# Changing a nanobody against a DUF1273 family protein

The target is a bacterial protein of the DUF1273 family, possibly just one domain of it.

Target sequence: MNKKVFISGSISIKRLPKEALKSIDKIISKKFEILVGDARGVDSLVQRYCASRGYYNVKVYSIYDIPRNKISDKFRFEKVEVTESVRRKRESERQQAKDQAMTRDCDYCLVIWNGKSKGSYANILRAKELKKGLKVVINN

The binder is a 113-residue nanobody, numbered sequentially rather than by an antibody scheme.

Starting sequence: DVQLVESGGGLVQPGGSLRLSCAASESIPPSQPMAWYRQGPGEQRELVAVIISPGLPVYADSVKGRFTISRDNAKNMVYLLMSNLRPEDTAVYYCNRLNGTPWGQGTQVTVSS

A model of the two together, with the target as the first chain:
């Protein structure tokens, strides 16, 4: 009963597709914990959807002390520590630490992907490498 | 650069089927994701289906249940089996490595009564 689902996706997505909403509804019905980032796009949309359903078994990950986006005070927060060498890298590379942590922490991954974004593709590959349960939803 | 040649398009009635083929000029590693895209008139090219890894095909919602992507590594071929075609499927279809360049000429699919 303590299964965890890492939900991620492209920052350019403006609406969650129906297939993604159905998957999130299943996660909610099973009372699984949702692990999600603090970005705009899919991260924020998932948080808003969960809050609209009154579902607060959600943990928001960030590399920052104050997450960029945490939609509800009722969500939990996990700060991901980054090493000194990672701290000096580009923003996109620094954000990988958060995705790596969530992939390791989860049992299942749901990726809502525009078919182009490199971050979402990296999450797909990481889930495969770590042999996590994986579902990919394409939203063009 | 690997050259990719699409074929199998044509004019078909709604509800019909077509099988598109993509011939690669040289072998493509089995681990390389291969995809089909399509582009309608005045529209942006969109991803239709991708084989991310063996046994992991992924489809755009608009074609799920109607289209099947497959590949034959021994023949350097990628296929798209399209069934129950609709007028909205009318487009030029392209094969490529996921996020790859360059693009081939594509193959036109027209669904019209």
């Amino acid at each position: 009963m303590n299964k965890k689902v890492f939900i991620s996706g492209s920052i350019s997505i403006k609406r969650l597709p129906k297939e993604a909403l159905k998957s999130i509804d299943k996660i909610i019905s099973k009372k699984f914990e949702i692990l999600v980032g603090d970005a705009r796009g899919v991260d924020s949309l998932v948080q808003r959807y969960c809050a609209s359903r009154g579902y607060y078994n959600v943990k928001v990950y960030s590399i920052y002390d104050i997450p960029r986006n945490k939609i509800s005070d009722k969500f939990r927060f996990e700060k991901v520590e980054v090493t000194e060498s990672v701290r000096r890298k580009r923003e996109s590379e620094r954000q990988q630490a958060k995705d790596q942590a969530m992939t390791r922490d989860c049992d299942y991954c749901l990726v809502i992907w525009n078919g182009k974004s490199k971050g979402s593709y990296a999450n797909i590959l990481r889930a495969k490498e770590l042999k996590k349960g994986l579902k990919v939803v394409i939203n063009n | 650069d690997v050259q990719l040649v699409e074929s199998g398009g044509g004019l078909v009635q709604p509800g019909g089927s077509l099988r598109l083929s993509c011939a690669a000029s040289e072998s493509i590693p089995p681990s390389q994701p291969m995809a089909w895209y399509r582009q309608g008139p005045g529209e942006q090219r969109e991803l239709v289906a991708v084989i991310i890894s063996p046994g992991l095909p992924v489809y755009a919602d608009s074609v799920k249940g109607r289209f099947t992507i497959s590949r034959d590594n021994a023949k350097n071929m990628v296929y798209l089996l399209m069934s129950n075609l609709r007028p909205e499927d009318t487009a030029v279809y392209y094969c490529n490595r996921l996020n790859g360049t360059p693009w081939g000429q594509g193959t036109q699919v027209t669904v019209s009564s």

The site lies mostly toward the target's C-terminus. It includes a helix bearing Lys118, Tyr121, Ile124 and Lys128, strands bearing Trp113, Leu134, Val136 and Ile138, and the loop residues Gly115, Lys116 and Asn140. None of these binders has been made or tested, so every structure and outcome here is computed. Each mutant is built on the running best and compared with it.

1. P33W gives a far poorer predicted binder. The binder's Pro33, in CDR1, rests against the target's Tyr121, and with tryptophan there the complex cannot be modelled with confidence. The large indole may not fit where a compact ring sat.

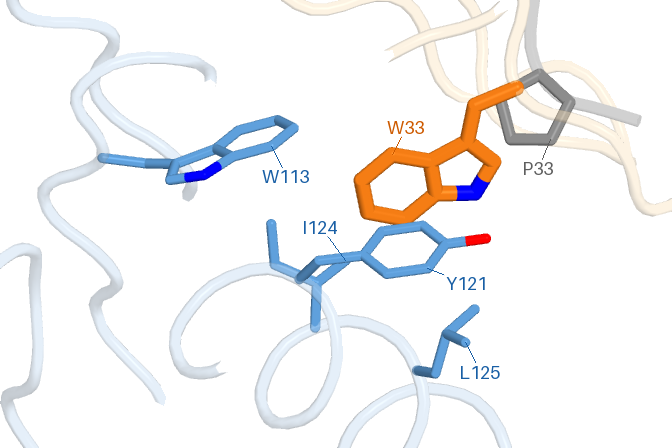
P33W near the target's Trp113, Tyr121, Ile124 and Leu125, with the old side chain in gray, the new one in orange and target residues in blue. Here and below, any dashes link polar atoms that lie close in one sampled model; the discussion ignores those that don't recur across predictions.

2. V58L improves the modelled interface and becomes the running best. Val58, in CDR2, touches the target's Val136 and Ile138, whereas leucine keeps only Val136. Elsewhere, the binder's Leu47 reaches Gly115, its Asn99 hydrogen-bonds to the Lys116 backbone, and its Ile52 loses Ile124. The longer side chain may seat the whole binder a little differently.

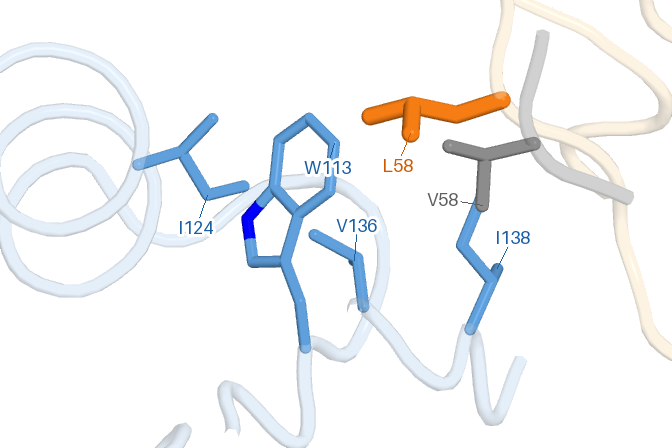
V58L beside the target's Trp113, Ile124, Val136 and Ile138.

3. L58D is far inferior by the score. Leucine's contact with the target's Val136 gives way to an uncertain binding mode. A carboxylate is costly to remove from water, and this nonpolar patch probably offers nothing in return.

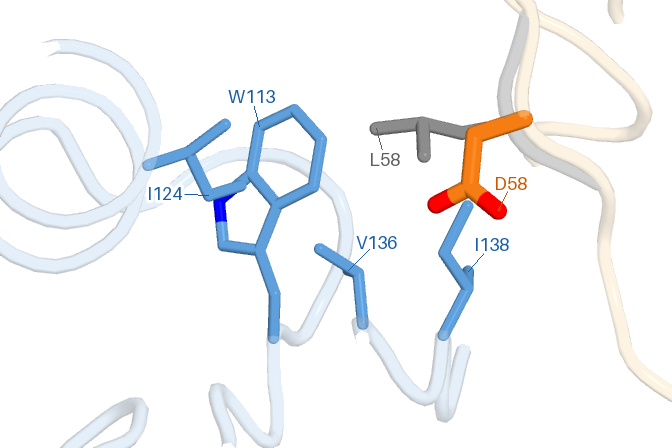
L58D laid onto the earlier design's pose, with the target's Trp113, Ile124, Val136 and Ile138.

4. With P33K+L56R, predicted binding is much weaker, and no reliable pose emerges. Pro33 had lain against the target's Tyr121, while Leu56, in CDR2, only grazed Ile124 and Lys128. Added positive charge may be unwelcome on a lysine-bearing helix, but the two changes cannot be separated.

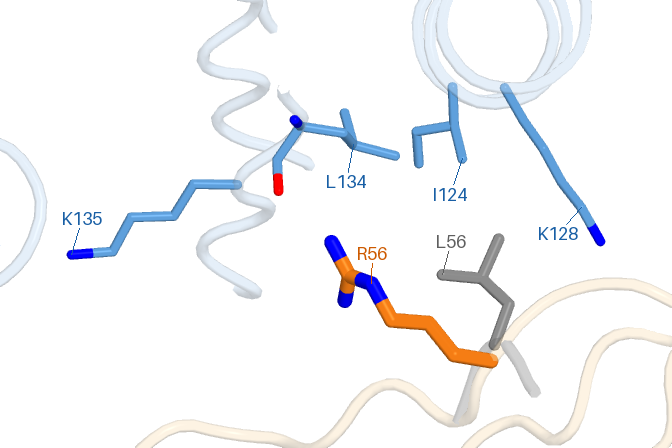
L56R laid onto the earlier design's pose, with the target's Ile124, Lys128, Leu134 and Lys135.

5. L56Q+L58V makes the modelled interface deteriorate sharply, leaving the binder's placement in doubt. Leu58 had been touching the target's Val136, and Leu56 brushing Ile124 and Lys128. Valine at 58 was workable in the starting design, which casts suspicion on the polar glutamine, though it is not tried alone.

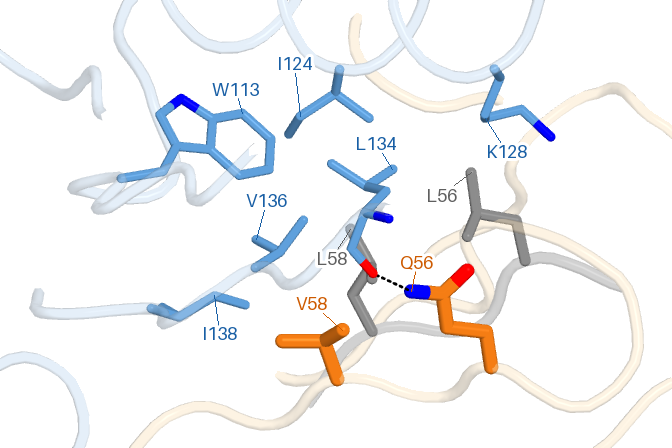
L58V and L56Q among the target's Trp113, Ile124, Lys128, Leu134, Val136 and Ile138.

6. G55D is expected to be a stronger binder and is carried forward. Gly55, in CDR2, has no lasting contact, while aspartate forms a salt bridge with the target's Lys128. The neighbouring Leu56 also settles against Leu134, so both charge pairing and better packing may contribute.

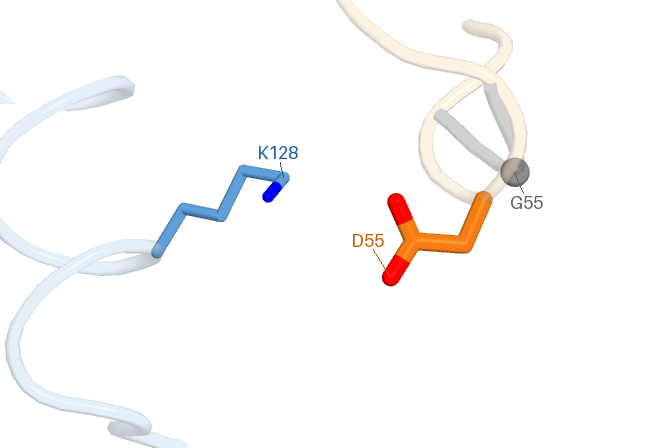
G55D with the target's Lys128.

7. S53Y+L58G is a much poorer predicted binder, with no dependable pose. In CDR2, Ser53 had only skimmed the target's Lys128, while Leu58 lay against both Trp113 and Val136. Glycine could leave a hollow and tyrosine could crowd the helix, so either may be responsible.

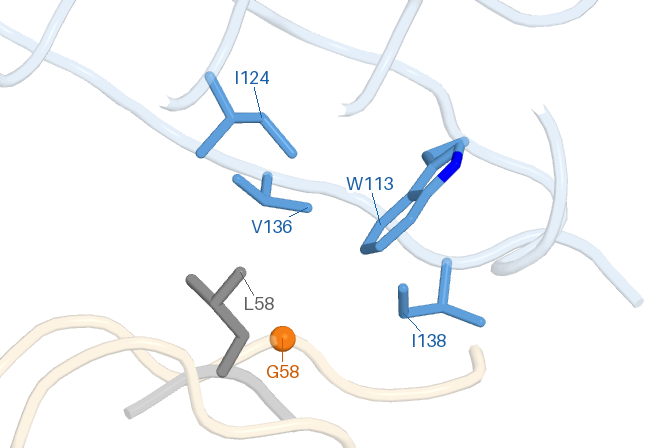
L58G near the target's Trp113, Ile124, Val136 and Ile138.

8. L56E makes predicted binding far weaker. Leucine's packing against the target's Lys128 and Leu134 is replaced by a salt bridge to Lys128, and the binder's Asp55 loses its own bridge to that lysine. New contacts from Leu47 to Trp113 and from Ile52 to Lys128 do not compensate. The mutant seems to give up nonpolar contact merely to exchange one ion pair for another.

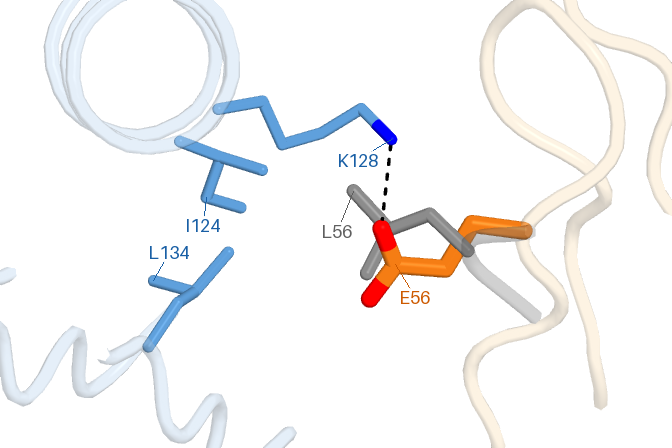
L56E beside the target's Ile124, Lys128 and Leu134.

9. L56G is greatly inferior by the score, and its pose is uncertain. Glycine has no side chain to cover the target's Lys128 and Leu134 as leucine did, and it may also loosen the loop.

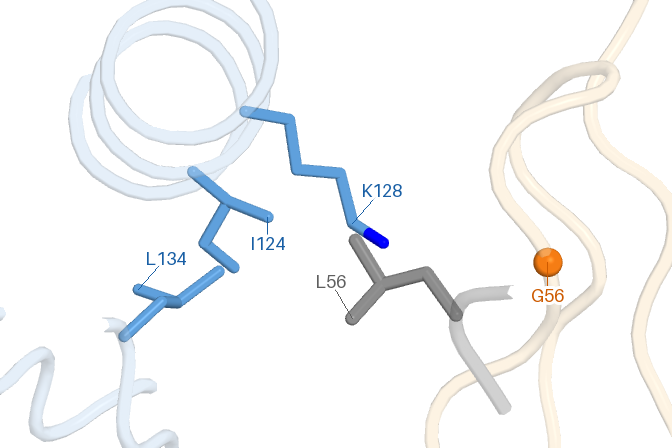
L56G with the target's Ile124, Lys128 and Leu134.

10. With L56Y, the modelled interface deteriorates badly. Leucine's contacts with the target's Lys128 and Leu134 give way to no convincing arrangement. Tyrosine's hydroxyl may lack a partner, or its ring may sit awkwardly in this loop.

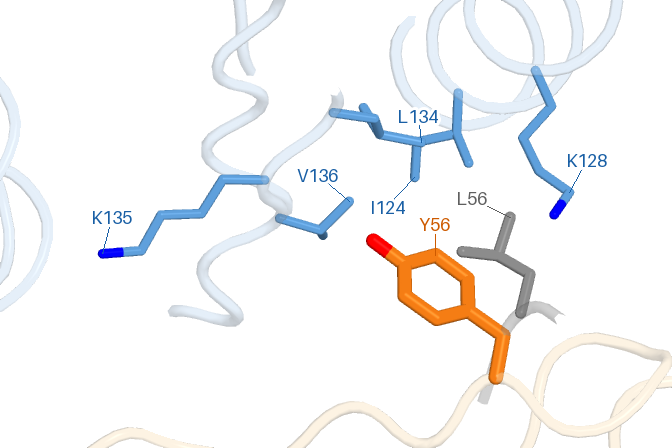
L56Y near the target's Ile124, Lys128, Leu134, Lys135 and Val136.

11. L56F+P57I is a better predicted binder and the new running best. Phe56 keeps leucine's contacts with the target's Lys128 and Leu134 and adds Ile124, while position 57 has no steady contact before or after. The binder's Leu47 gains Trp113 and its Leu58 gains Ile124, but Pro33 leaves Tyr121. Two binder-to-target salt bridges also disappear, Asp55 to Lys128 and Lys64 to Glu19. Broader nonpolar packing appears to outweigh these losses. Given the tyrosine result, the ring may need to lack a hydroxyl, or may need the backbone freedom that comes with replacing proline; neither change can take sole credit.

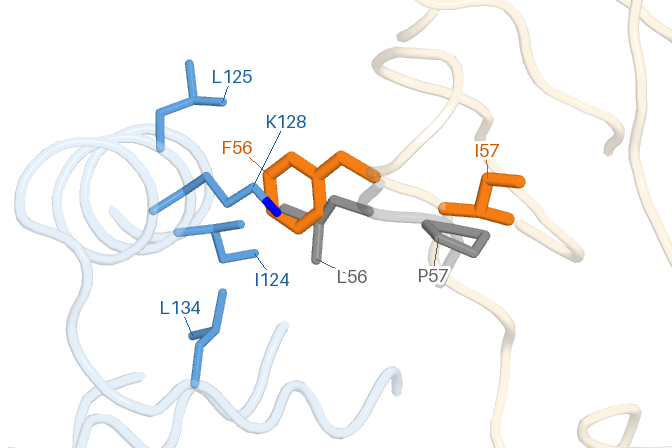
L56F and P57I with the target's Ile124, Leu125, Lys128 and Leu134.

12. L98E is expected to be a far weaker binder. Leu98, in CDR3, sits against the target's Trp113 and Tyr121, and the glutamate version finds no trustworthy pose. These aromatic rings probably favor a hydrocarbon neighbour over a charge.

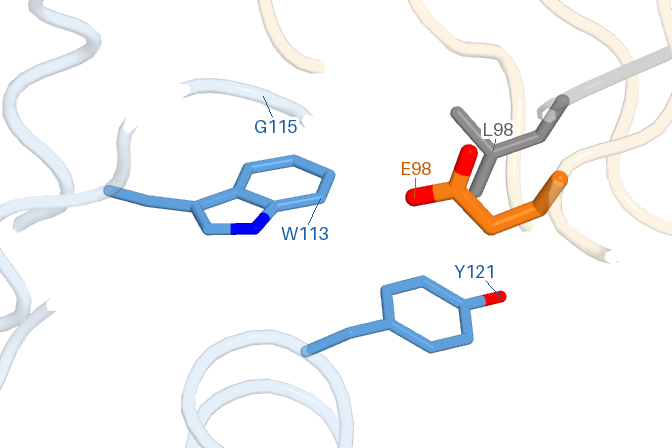
L98E beside the target's Trp113, Gly115 and Tyr121.

13. F56Q+N99W gives weaker predicted binding. Gln56 retains the target's Lys128 but loses Ile124 and Leu134. In CDR3, Trp99 preserves asparagine's hydrogen bond to the Lys116 backbone and adds packing against Lys118 and Tyr121. The loss at 56 plausibly outweighs any gain at 99, although the pairing hides tryptophan's own effect.

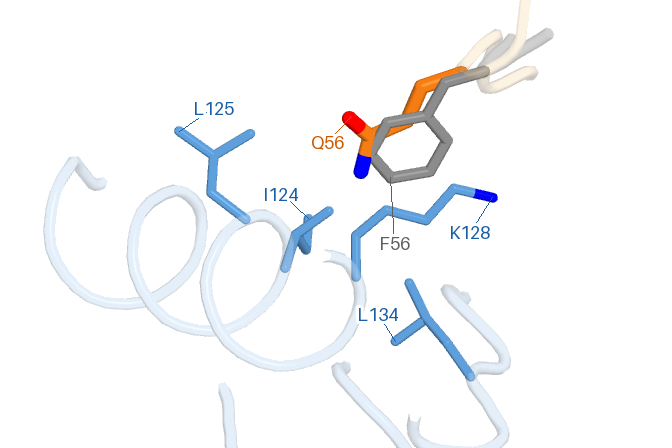
F56Q near the target's Ile124, Leu125, Lys128 and Leu134.

14. I52V is inferior by the score. Ile52, in CDR2, now leans on the target's Tyr121, and valine, one carbon smaller, hardly reaches it. That thinner contact is the likely cost.

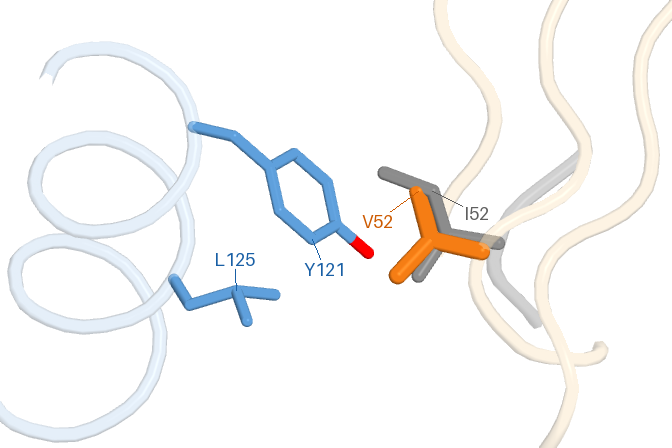
I52V with the target's Tyr121 and Leu125.

15. I52L is a far poorer predicted binder. Leucine still touches the target's Tyr121, and the binder's Asp55 regains its bridge to Lys128, but Leu58 loses Ile124. The contacts hardly explain so large a drop. Together with the valine result, it suggests that isoleucine's size and branching both matter.

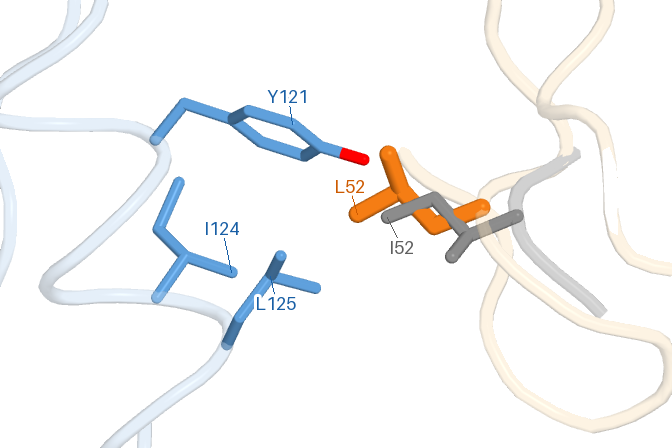
I52L beside the target's Tyr121, Ile124 and Leu125.

16. N99T makes the modelled interface deteriorate greatly. Asn99 hydrogen-bonds to the backbone of the target's Lys116, whereas threonine makes no lasting contact. It is probably too short to keep that bond or to replace it with packing.

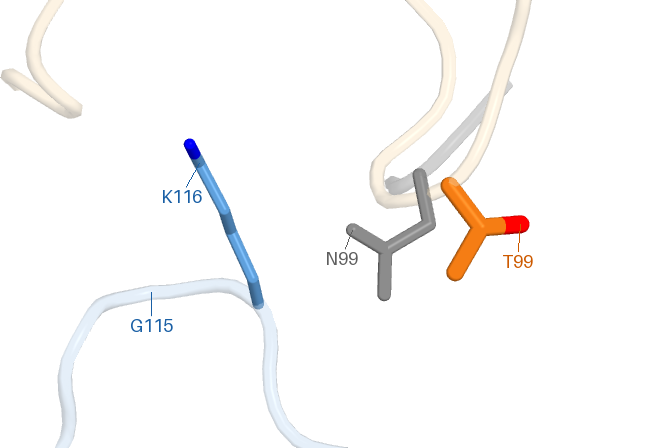
N99T near the target's Gly115 and Lys116.

17. N99F yields stronger predicted binding and is kept. Phenylalanine gives up the backbone hydrogen bond but lies against the target's Trp113, Lys116, Lys118 and Tyr121, and the binder's framework Gln44 gains a hydrogen bond to Lys116. Aromatic rings and the hydrocarbon stems of lysines are good partners for a phenyl group, which may explain why the old bond is dispensable here.

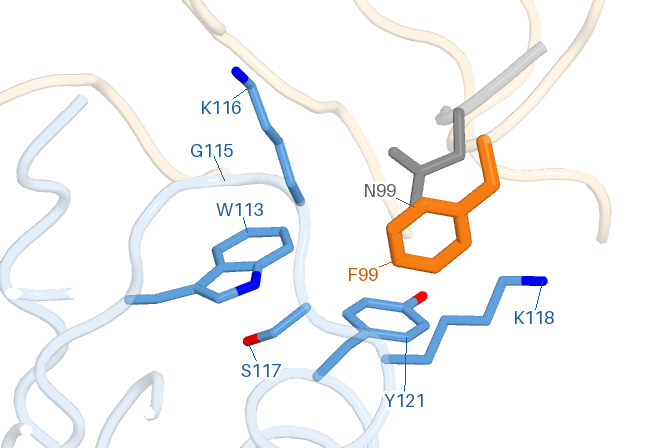
N99F among the target's Trp113, Gly115, Lys116, Ser117, Lys118 and Tyr121.

The best design overall carries G55D+L56F+P57I+V58L+N99F. It is a far better predicted binder than the start, and its interface is modelled with confidence.

Final sequence: DVQLVESGGGLVQPGGSLRLSCAASESIPPSQPMAWYRQGPGEQRELVAVIISPDFILYADSVKGRFTISRDNAKNMVYLLMSNLRPEDTAVYYCNRLFGTPWGQGTQVTVSS

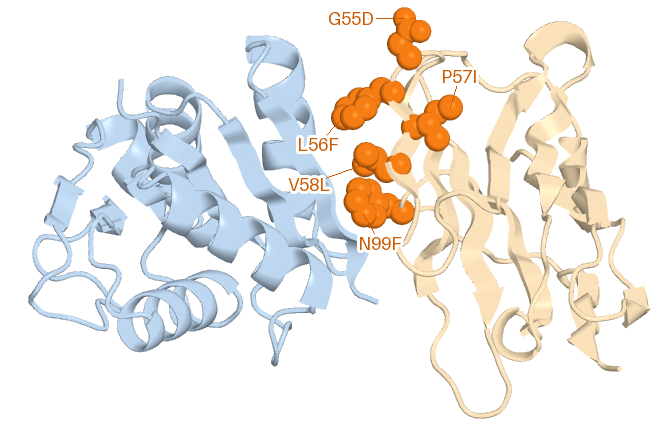
The final complex, with the target in pale blue, the binder in pale orange and side chains that differ from the start as orange spheres.

For this target, the predictions favor well-fitted nonpolar side chains in two clusters. In CDR2, Phe56, introduced together with Ile57, covers the target's Ile124, Lys128 and Leu134. Leu58 meets Ile124 and Val136, and position 52 prefers isoleucine against Tyr121. In CDR3, Leu98 also rests on Tyr121, while Phe99 spans Trp113, Lys116, Lys118 and Tyr121. The framework supports both clusters: Leu47 lies against the target's Trp113, Gly115 and Ile138 and makes a backbone hydrogen bond to Asn140, Glu46 touches Asn140, and Gln44 bonds to Lys116.

The predictions disfavor acidic residues at binder positions 56, 58 and 98, glycine at 56, threonine at 99 and even conservative swaps at 52. Bulk alone is no guide, since tryptophan at 33 and tyrosine at 56 both fare poorly. An acid at the peripheral position 55 helps when introduced, but its salt bridge is absent from the final model, so charge pairing appears worthwhile only where it costs no packing.